User: The target is a 14 kDa transcription factor from Bacillota, possibly just one domain of it.

Target sequence: MKAGTITVPDTKRERCVILGEYIIDNEATVRSTAKVYGISKSTVHQDVTVRLAKVDPHLAGKVKEVLQKNKDERHIRGGLATKLKYQNGSK

Starting nanobody sequence: QLQLVESGGGLVQAGGSMRLSCAASRNFKPVEWGWHRQAPGKQRELVAKIVMDTIEYADSVKGRFTISRDNTKNTVYLQMNSLKVEDTAVYYCAAEDIRTDDDYWGQGTQVTVSS

Co-folded model of the target and the binder:
């Protein structure tokens, strides 16, 4: 087990389900999930988008919704912060 | 908007101890808490971090500093023992939200270790 990580299964099939369920349960991003499991972001992304879709398409659909929600919320928050700064500081 | 507020810094004699605290202004779900420091003329460096249940320390502080957290209070701590003049720096707390990848930084607190 690597430092700072929950047990990481070696089988790609089992791993993609575990990662998918973790993302759903925690509303986690790919980056934060990678950090917790001690694996690369690209590995997490491939597991929960490509591999999971083949193993459990319903679960993959739920993960896709979570990841899209996280991306939308990050975009909205960043845009609002920039807009407020521009309005207050552009004089 | 989430803010991190550090406290506990100040002046301490070498060999002494100091405890830093950092509280978030509201509830959030941290994937990571961290302490960083920046000495005059140097780049900011990691001091300690917690990712879920795993802790990492910079080699220069191992055995002297202890990071801890209380997620129910949205607070992270840094206990600094056996302080050295070389520990003089501005100390920043940092956190990352599990859901948005947003990185939050405090404004920093000065720690000055006199000989």
């Amino acid at each position: 087990m690597k430092a700072g990580t929950i047990t990481v299964p070696d089988t790609k099939r089992e791993r993609c389900v575990i990662l998918g369920e973790y993302i759903i349960d925690n509303e986690a991003t790919v980056r934060s999930t990678a950090k917790v499991y001690g694996i690369s972001k690209s590995t997490v992304h491939q597991d929960v988008t490509v591999r999971l879709a083949k193993v459990d398409p319903h679960l993959a659909g739920k993960v896709k919704e979570v990841l899209q929600k996280n991306k939308d919320e990050r975009h909205i928050r960043g845009g609002l912060a920039t807009k407020l700064k521009y309005q207050n500081g552009s004089k | 908007q989430l803010q991190l507020v550090e406290s506990g810094g100040g002046l301490v004699q070498a060999g002494g101890s100091m405890r830093l605290s950092c509280a978030a202004s509201r509830n959030f779900k941290p994937v990571e808490w961290g302490w960083h420091r920046q000495a005059p003329g140097k780049q900011r460096e990691l001091v300690a971090k917690i990712v879920m249940d795993t802790i990492e320390y910079a080699d220069s502080v191992k055995g002297r500093f202890t990071i801890s957290r209380d997620n129910t209070k949205n607070t992270v701590y840094l206990q600094m023992n056996s302080l050295k003049v070389e520990d003089t720096a501005v100390y920043y707390c940092a956190a990352e939200d599990i859901r948005t990848d947003d990185d939050y930084w405090g404004q920093g607190t000065q720690v000055t270790v006199s000989s």

Advisor: Every structure and binding outcome here is computed, not measured.

User: Numbering each chain sequentially, the first step puts isoleucine in place of the binder's Glu96, which forms salt bridges from CDR3 to the target's Arg31 and Lys35. True or false: this weakens binding.

Advisor: False; predicted binding barely shifts. Ile96 only grazes Lys35, so those salt bridges seem to add little net benefit. The starting design remains the parent sequence.

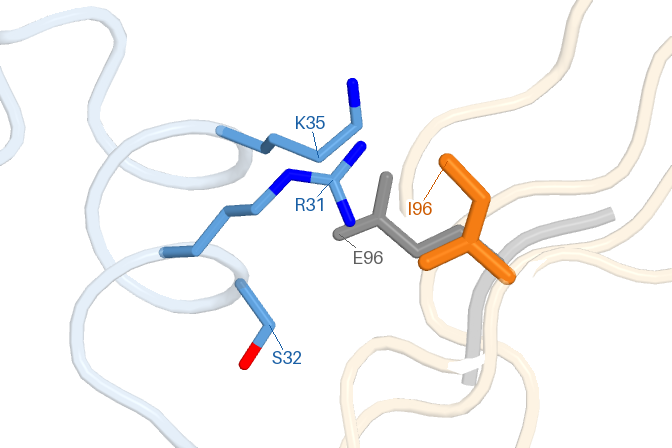
Isoleucine (orange) replaces binder Glu96 (gray), with target Arg31, Ser32 and Lys35 in blue. In every panel, a dashed line is a polar contact in that particular model; the discussion ignores those that don't recur across predictions.

User: In CDR1, Lys29 hydrogen-bonds to the target's Asn26. How would you describe the impact of leucine in its place?

Advisor: Strongly negative, most likely. The variant has no reliable predicted pose. Leucine's side chain cannot hydrogen-bond, which may explain the loss.

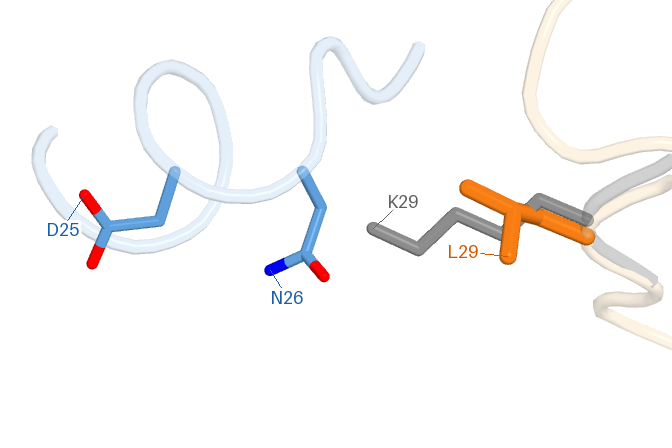
Leucine in place of Lys29, overlaid on the parent's pose, with target Asp25 and Asn26.

User: In CDR3, Ile98 rests against the target's Asn26 and Ala28, and its backbone hydrogen-bonds to Thr29 and Ser32. Is the effect of alanine in its place positive, negative, or null?

Advisor: Negative, with a large drop in predicted affinity and no dependable pose. A methyl group probably offers too little packing to hold this backbone against the target.

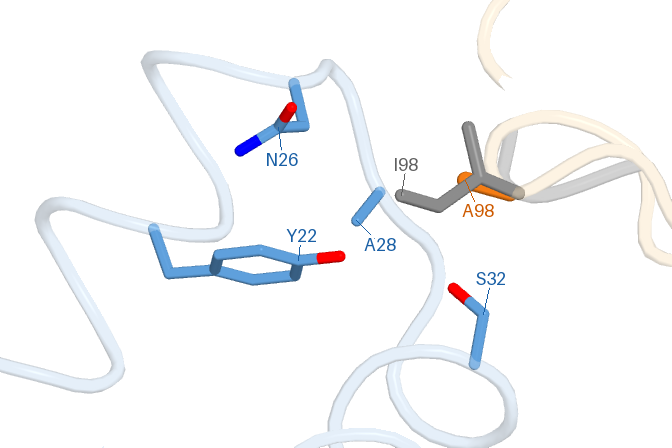
Alanine in place of Ile98, with target Tyr22, Asn26, Ala28 and Ser32.

User: Should I prioritize tyrosine in place of that same Ile98?

Advisor: No, deprioritize it; predicted binding falls sharply, and the binder's placement is uncertain. The ring may be too bulky, suggesting that shape matters here as well as size.

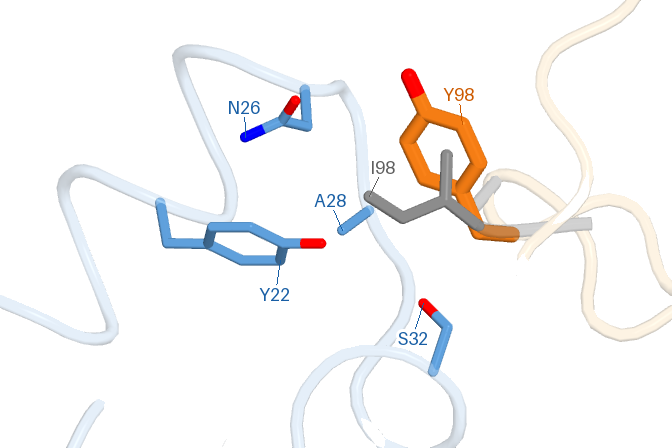
Tyrosine in place of Ile98, with target Tyr22, Asn26, Ala28 and Ser32.

User: The binder's Arg99 lies against the target's Glu27 and makes a backbone hydrogen bond to Asn70. True or false: lysine in its place weakens binding.

Advisor: False; modelled binding hardly moves. Lys99 still lies against Glu27 and forms a salt bridge with it, perhaps offsetting the lost Asn70 bond. The parent sequence keeps arginine.

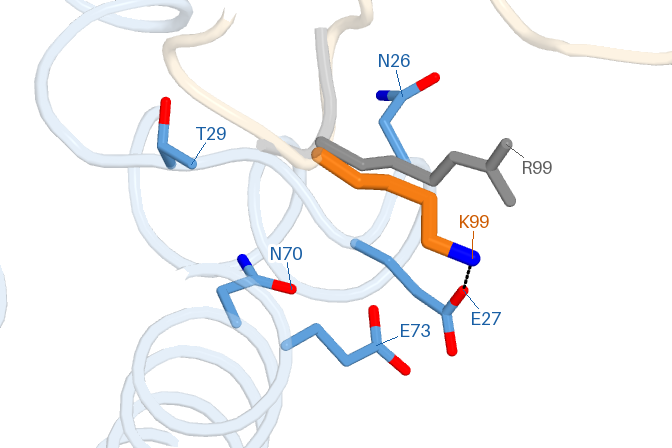
Lysine in place of Arg99, with target Glu27, Asn70 and Glu73.

User: This step puts threonine in place of Val51, a CDR2 residue touching the target's Lys35, and asparagine in place of Ile98, beside the target's Asn26 and Ala28. How would you describe the impact?

Advisor: Very negative, by prediction, with no trustworthy pose. Both edits make a hydrophobic contact polar and may cost packing, but their effects cannot be separated.

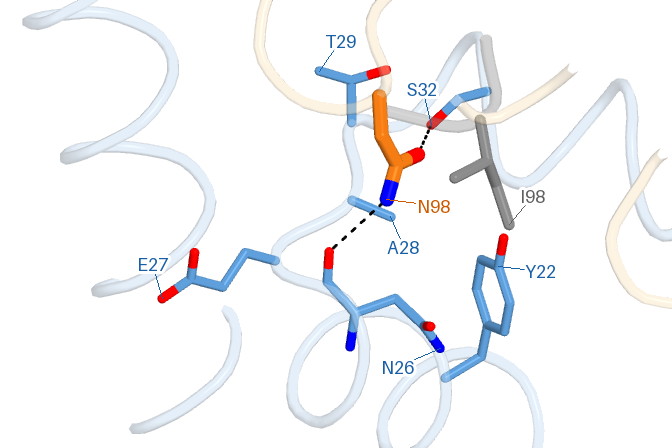
Asparagine in place of Ile98, with target Asn26, Ala28, Thr29 and Ser32.

User: Thr54 in CDR2 has no consistent target contact. Is the effect of aspartate in its place positive, negative, or null?

Advisor: Negative for predicted affinity, and no clear pose emerges. The contacts do not explain it, though a negative charge may be unwelcome here.

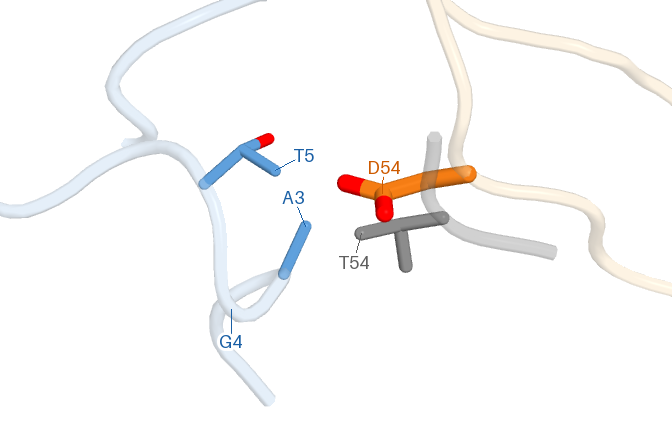
Aspartate in place of Thr54, with target Ala3, Gly4 and Thr5.

User: Should I prioritize proline in place of Lys29, the hydrogen-bond partner of the target's Asn26?

Advisor: No; expected binding falls steeply, leaving the pose unresolved. Proline lacks lysine's amino group and restricts the backbone, so it may both remove the bond and distort CDR1.

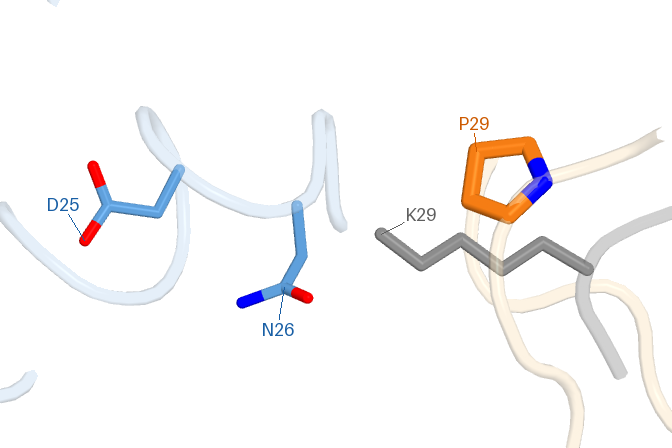
Proline in place of Lys29, with target Asp25 and Asn26.

User: Next come histidine in place of Arg99, which contacts the target's Glu27 and Asn70, and tyrosine in place of Asp101, which hydrogen-bonds to the target's Thr29 and Arg31 and pairs with Arg74. True or false: these edits weaken binding.

Advisor: True, predicted binding becomes far weaker, without a credible pose. Trading a small, well-connected acid for a large ring is a plausible cause, but histidine may contribute too.

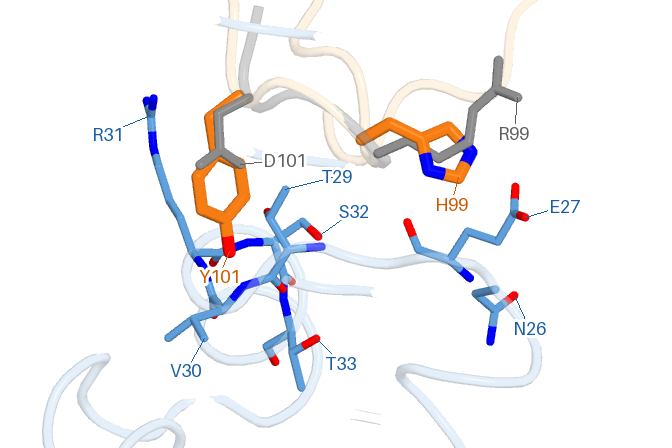
Histidine in place of Arg99 and tyrosine in place of Asp101, overlaid on the parent's pose, with target Glu27, Thr29 and Arg31.

User: How would you describe the impact of arginine in place of Thr54, which has no regular partner on the target?

Advisor: Positive, according to the prediction. Arg54 hydrogen-bonds to the backbone of the target's Lys35 and Val36, the pose shifts, and the binder's Glu96 settles against Lys35. Arginine probably reaches carbonyl oxygens that threonine is too short for and aspartate cannot donate to. Arg54 joins the parent sequence.

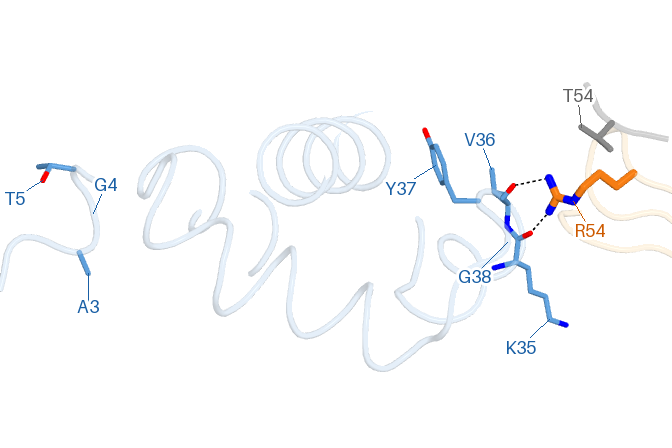
Arginine in place of Thr54, with target Lys35, Val36, Tyr37 and Gly38.

User: Now take aspartate in place of Glu56, a CDR2 residue without lasting target contacts, and glutamate in place of Asp103, which forms a salt bridge from CDR3 to the target's Arg31. Is the effect positive, negative, or null?

Advisor: Positive for computed affinity. Neither new residue holds a target contact, but the binder repositions and its Arg99 gains a salt bridge with the target's Glu73. The benefit may be indirect, and neither edit can be credited alone. Both enter the parent sequence.

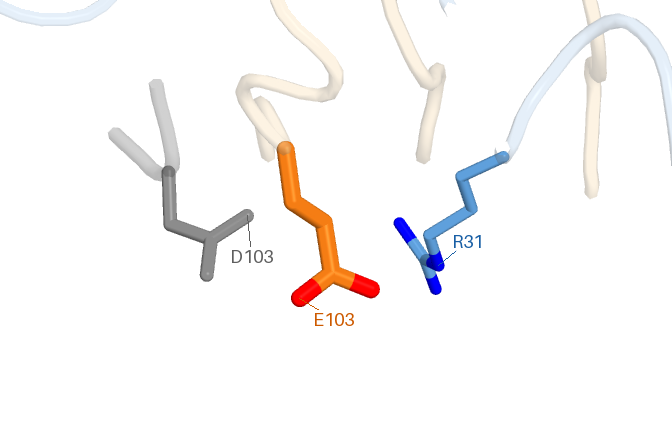
Glutamate in place of Asp103, with target Arg31.

User: Val31 in CDR1 sits against the target's Ser32. Should I prioritize histidine in its place?

Advisor: No, deprioritize it; predicted binding is much weaker, with no convincing pose. The space against this target helix may be too tight for a ring.

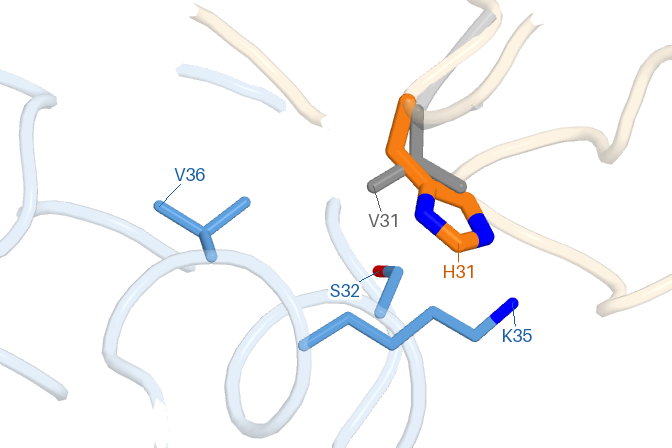
Histidine in place of Val31, overlaid on the parent's pose, with target Ser32, Lys35 and Val36.

User: The binder's Lys29 now only brushes the target's Asp25 and Asn26. True or false: serine in its place weakens binding.

Advisor: True, it is predicted to weaken. Ser29 keeps no target contact, and the binder's Arg99 loses its bridge to Glu73. Since leucine and proline also fare poorly, lysine's reach and charge may matter even when its contacts are light.

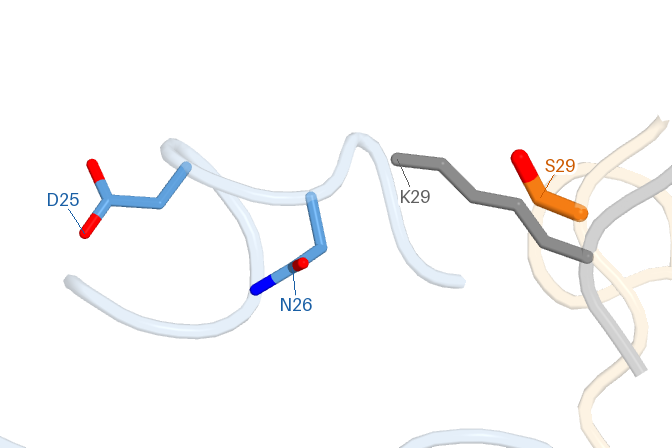
Serine in place of Lys29, with target Asp25 and Asn26.

User: How would you describe the impact of glutamate in place of Val51, which leans on the target's Lys35?

Advisor: Strongly negative, as modelled, and the pose is uncertain. An acid near lysine sounds attractive, but valine probably meets the hydrocarbon part of that side chain, where a charge would be costly to bury.

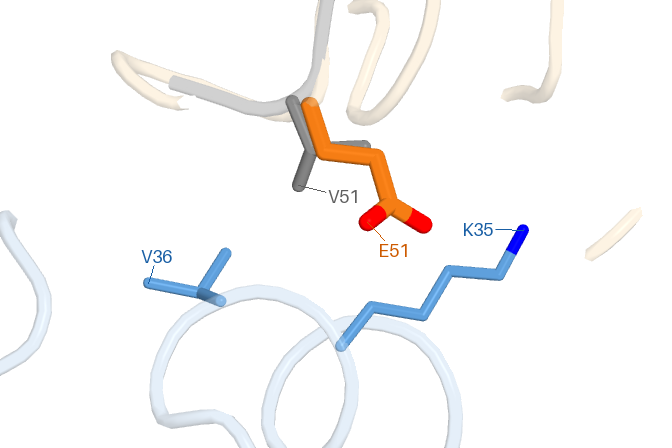
Glutamate in place of Val51, overlaid on the parent's pose, with target Lys35 and Val36.

User: The binder's Ile98 now touches the target's Ala28 and Ser32, with backbone hydrogen bonds to Thr29 and Ser32. Is the effect of glutamate in its place positive, negative, or null?

Advisor: Positive; predicted affinity rises. Glu98 keeps those contacts and also reaches the target's Tyr22, packing against it and forming a hydrogen bond. The binder's Lys29 regains its bond to Asn26. Glutamate's flexible stem probably supplies packing that alanine lacks, without tyrosine's bulk, while its tip finds a polar partner. Glu98 joins the parent sequence.

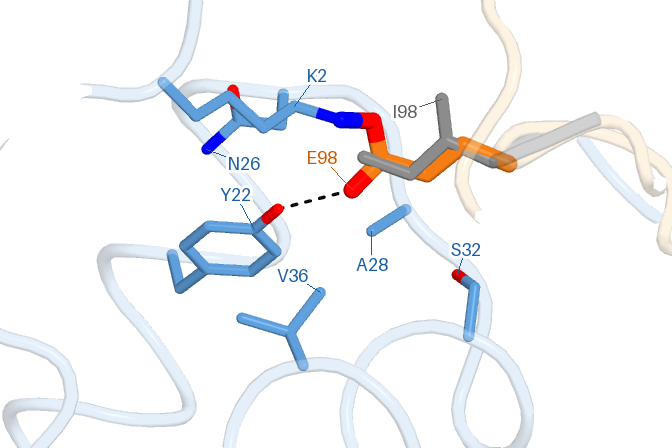
Glutamate in place of Ile98, with target Tyr22, Asn26, Ala28 and Ser32.

User: Should I prioritize lysine in place of Arg54, which bonds to the target's backbone at Lys35 and Val36, together with valine in place of Glu98, which contacts the target's Tyr22, Ala28, Thr29 and Ser32?

Advisor: No; computed binding falls. Lys54 finds no stable partner, and Val98 keeps Ala28 and the backbone bonds but loses Tyr22. As the pose shifts, the binder's Arg99 loses a salt bridge to Glu27, its Thr100 moves from Arg74 to Arg77, and its Asp102 pairs with Arg77. The lost hydrogen bonds probably matter, though either edit could be responsible.

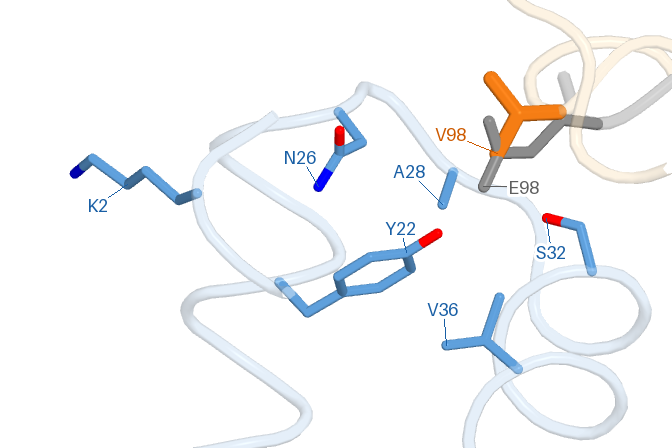
Valine in place of Glu98, with target Tyr22, Ala28 and Ser32.

User: True or false: isoleucine in place of Val31, which rests on the target's Ser32, weakens binding.

Advisor: True, predicted binding becomes far weaker. Ile31 still touches Ser32, so the contacts do not explain the drop. Taken with histidine, it suggests little room for anything larger than valine.

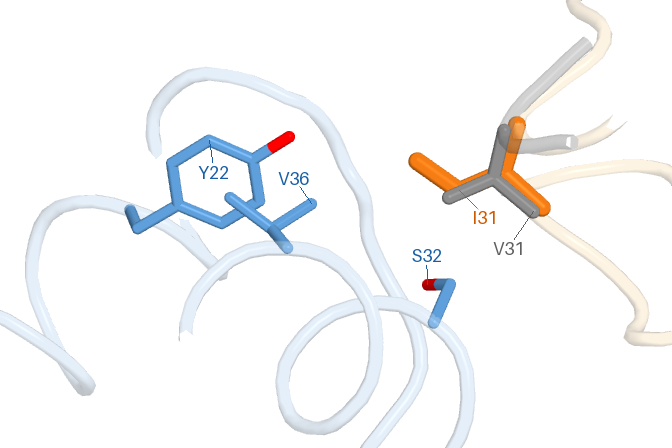
Isoleucine in place of Val31, with target Tyr22, Ser32 and Val36.

User: Consider glycine in place of Met52, which reaches from CDR2 to the target's Val36, plus isoleucine in place of Glu96, which pairs with the target's Arg31 and Lys35. How would you describe the impact?

Advisor: Negative, most likely, for predicted binding. Gly52 loses hold of the target, and Ile96 just skims Lys35. The pose moves, with the binder's Thr100 leaving Arg74 and its Asp102 pairing with Arg77. Ile96 alone is about neutral in the starting design, which points toward lost methionine packing, although the parent sequence now differs.

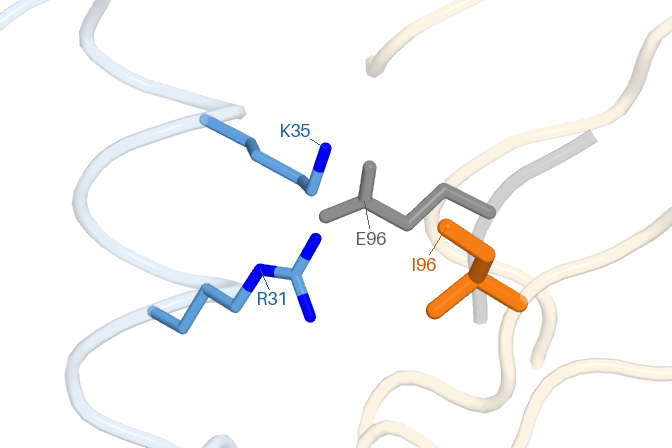
Isoleucine in place of Glu96, with target Arg31 and Lys35.

User: Which design ranks highest overall?

Advisor: The one carrying Arg54, Asp56, Glu98 and Glu103. Its predicted binding is far better than the starting design's, with moderate confidence in the modelled interface.

Its sequence: QLQLVESGGGLVQAGGSMRLSCAASRNFKPVEWGWHRQAPGKQRELVAKIVMDRIDYADSVKGRFTISRDNTKNTVYLQMNSLKVEDTAVYYCAAEDERTDDEYWGQGTQVTVSS

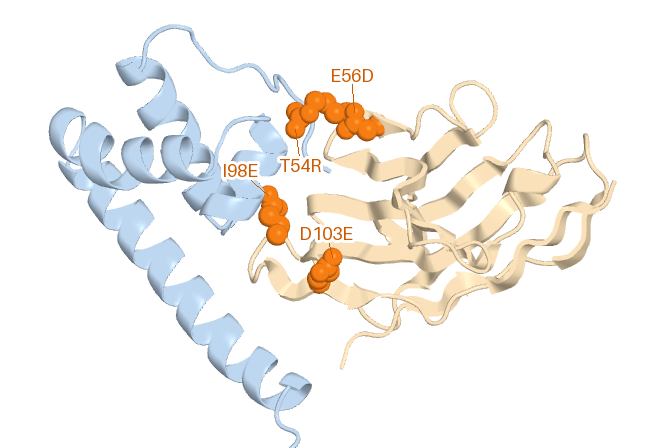
The final complex, with the target pale blue, the binder pale orange and the side chains that differ from the start as orange spheres.

User: What does this target want from a binder?

Advisor: The predictions favor a CDR3 whose backbone bonds to the target's Thr29 and Ser32, with glutamate at binder position 98 reaching Tyr22. Nearby, the binder's Asp101 hydrogen-bonds to Thr29, its Thr100 rests on Arg74, and a positive residue at position 99 meets Glu27. The binder's Glu32 and Glu96 both pair with the target's Lys35, although Glu96 appears replaceable and Glu32 is untested.

In CDR2, they favor hydrophobic Val51 and Met52 against the target's Lys35 and Val36, and arginine at position 54 to bond with the backbone there. In CDR1, they favor a long, positive Lys29 by the target's Asn26 and a compact Val31 against Ser32. The binder's Asp56 and Glu103 are supported only as a pair.

On the binder, the predictions argue against leucine, proline or serine at 29, larger side chains at 31, acids at 51 or 54, and alanine or tyrosine at 98.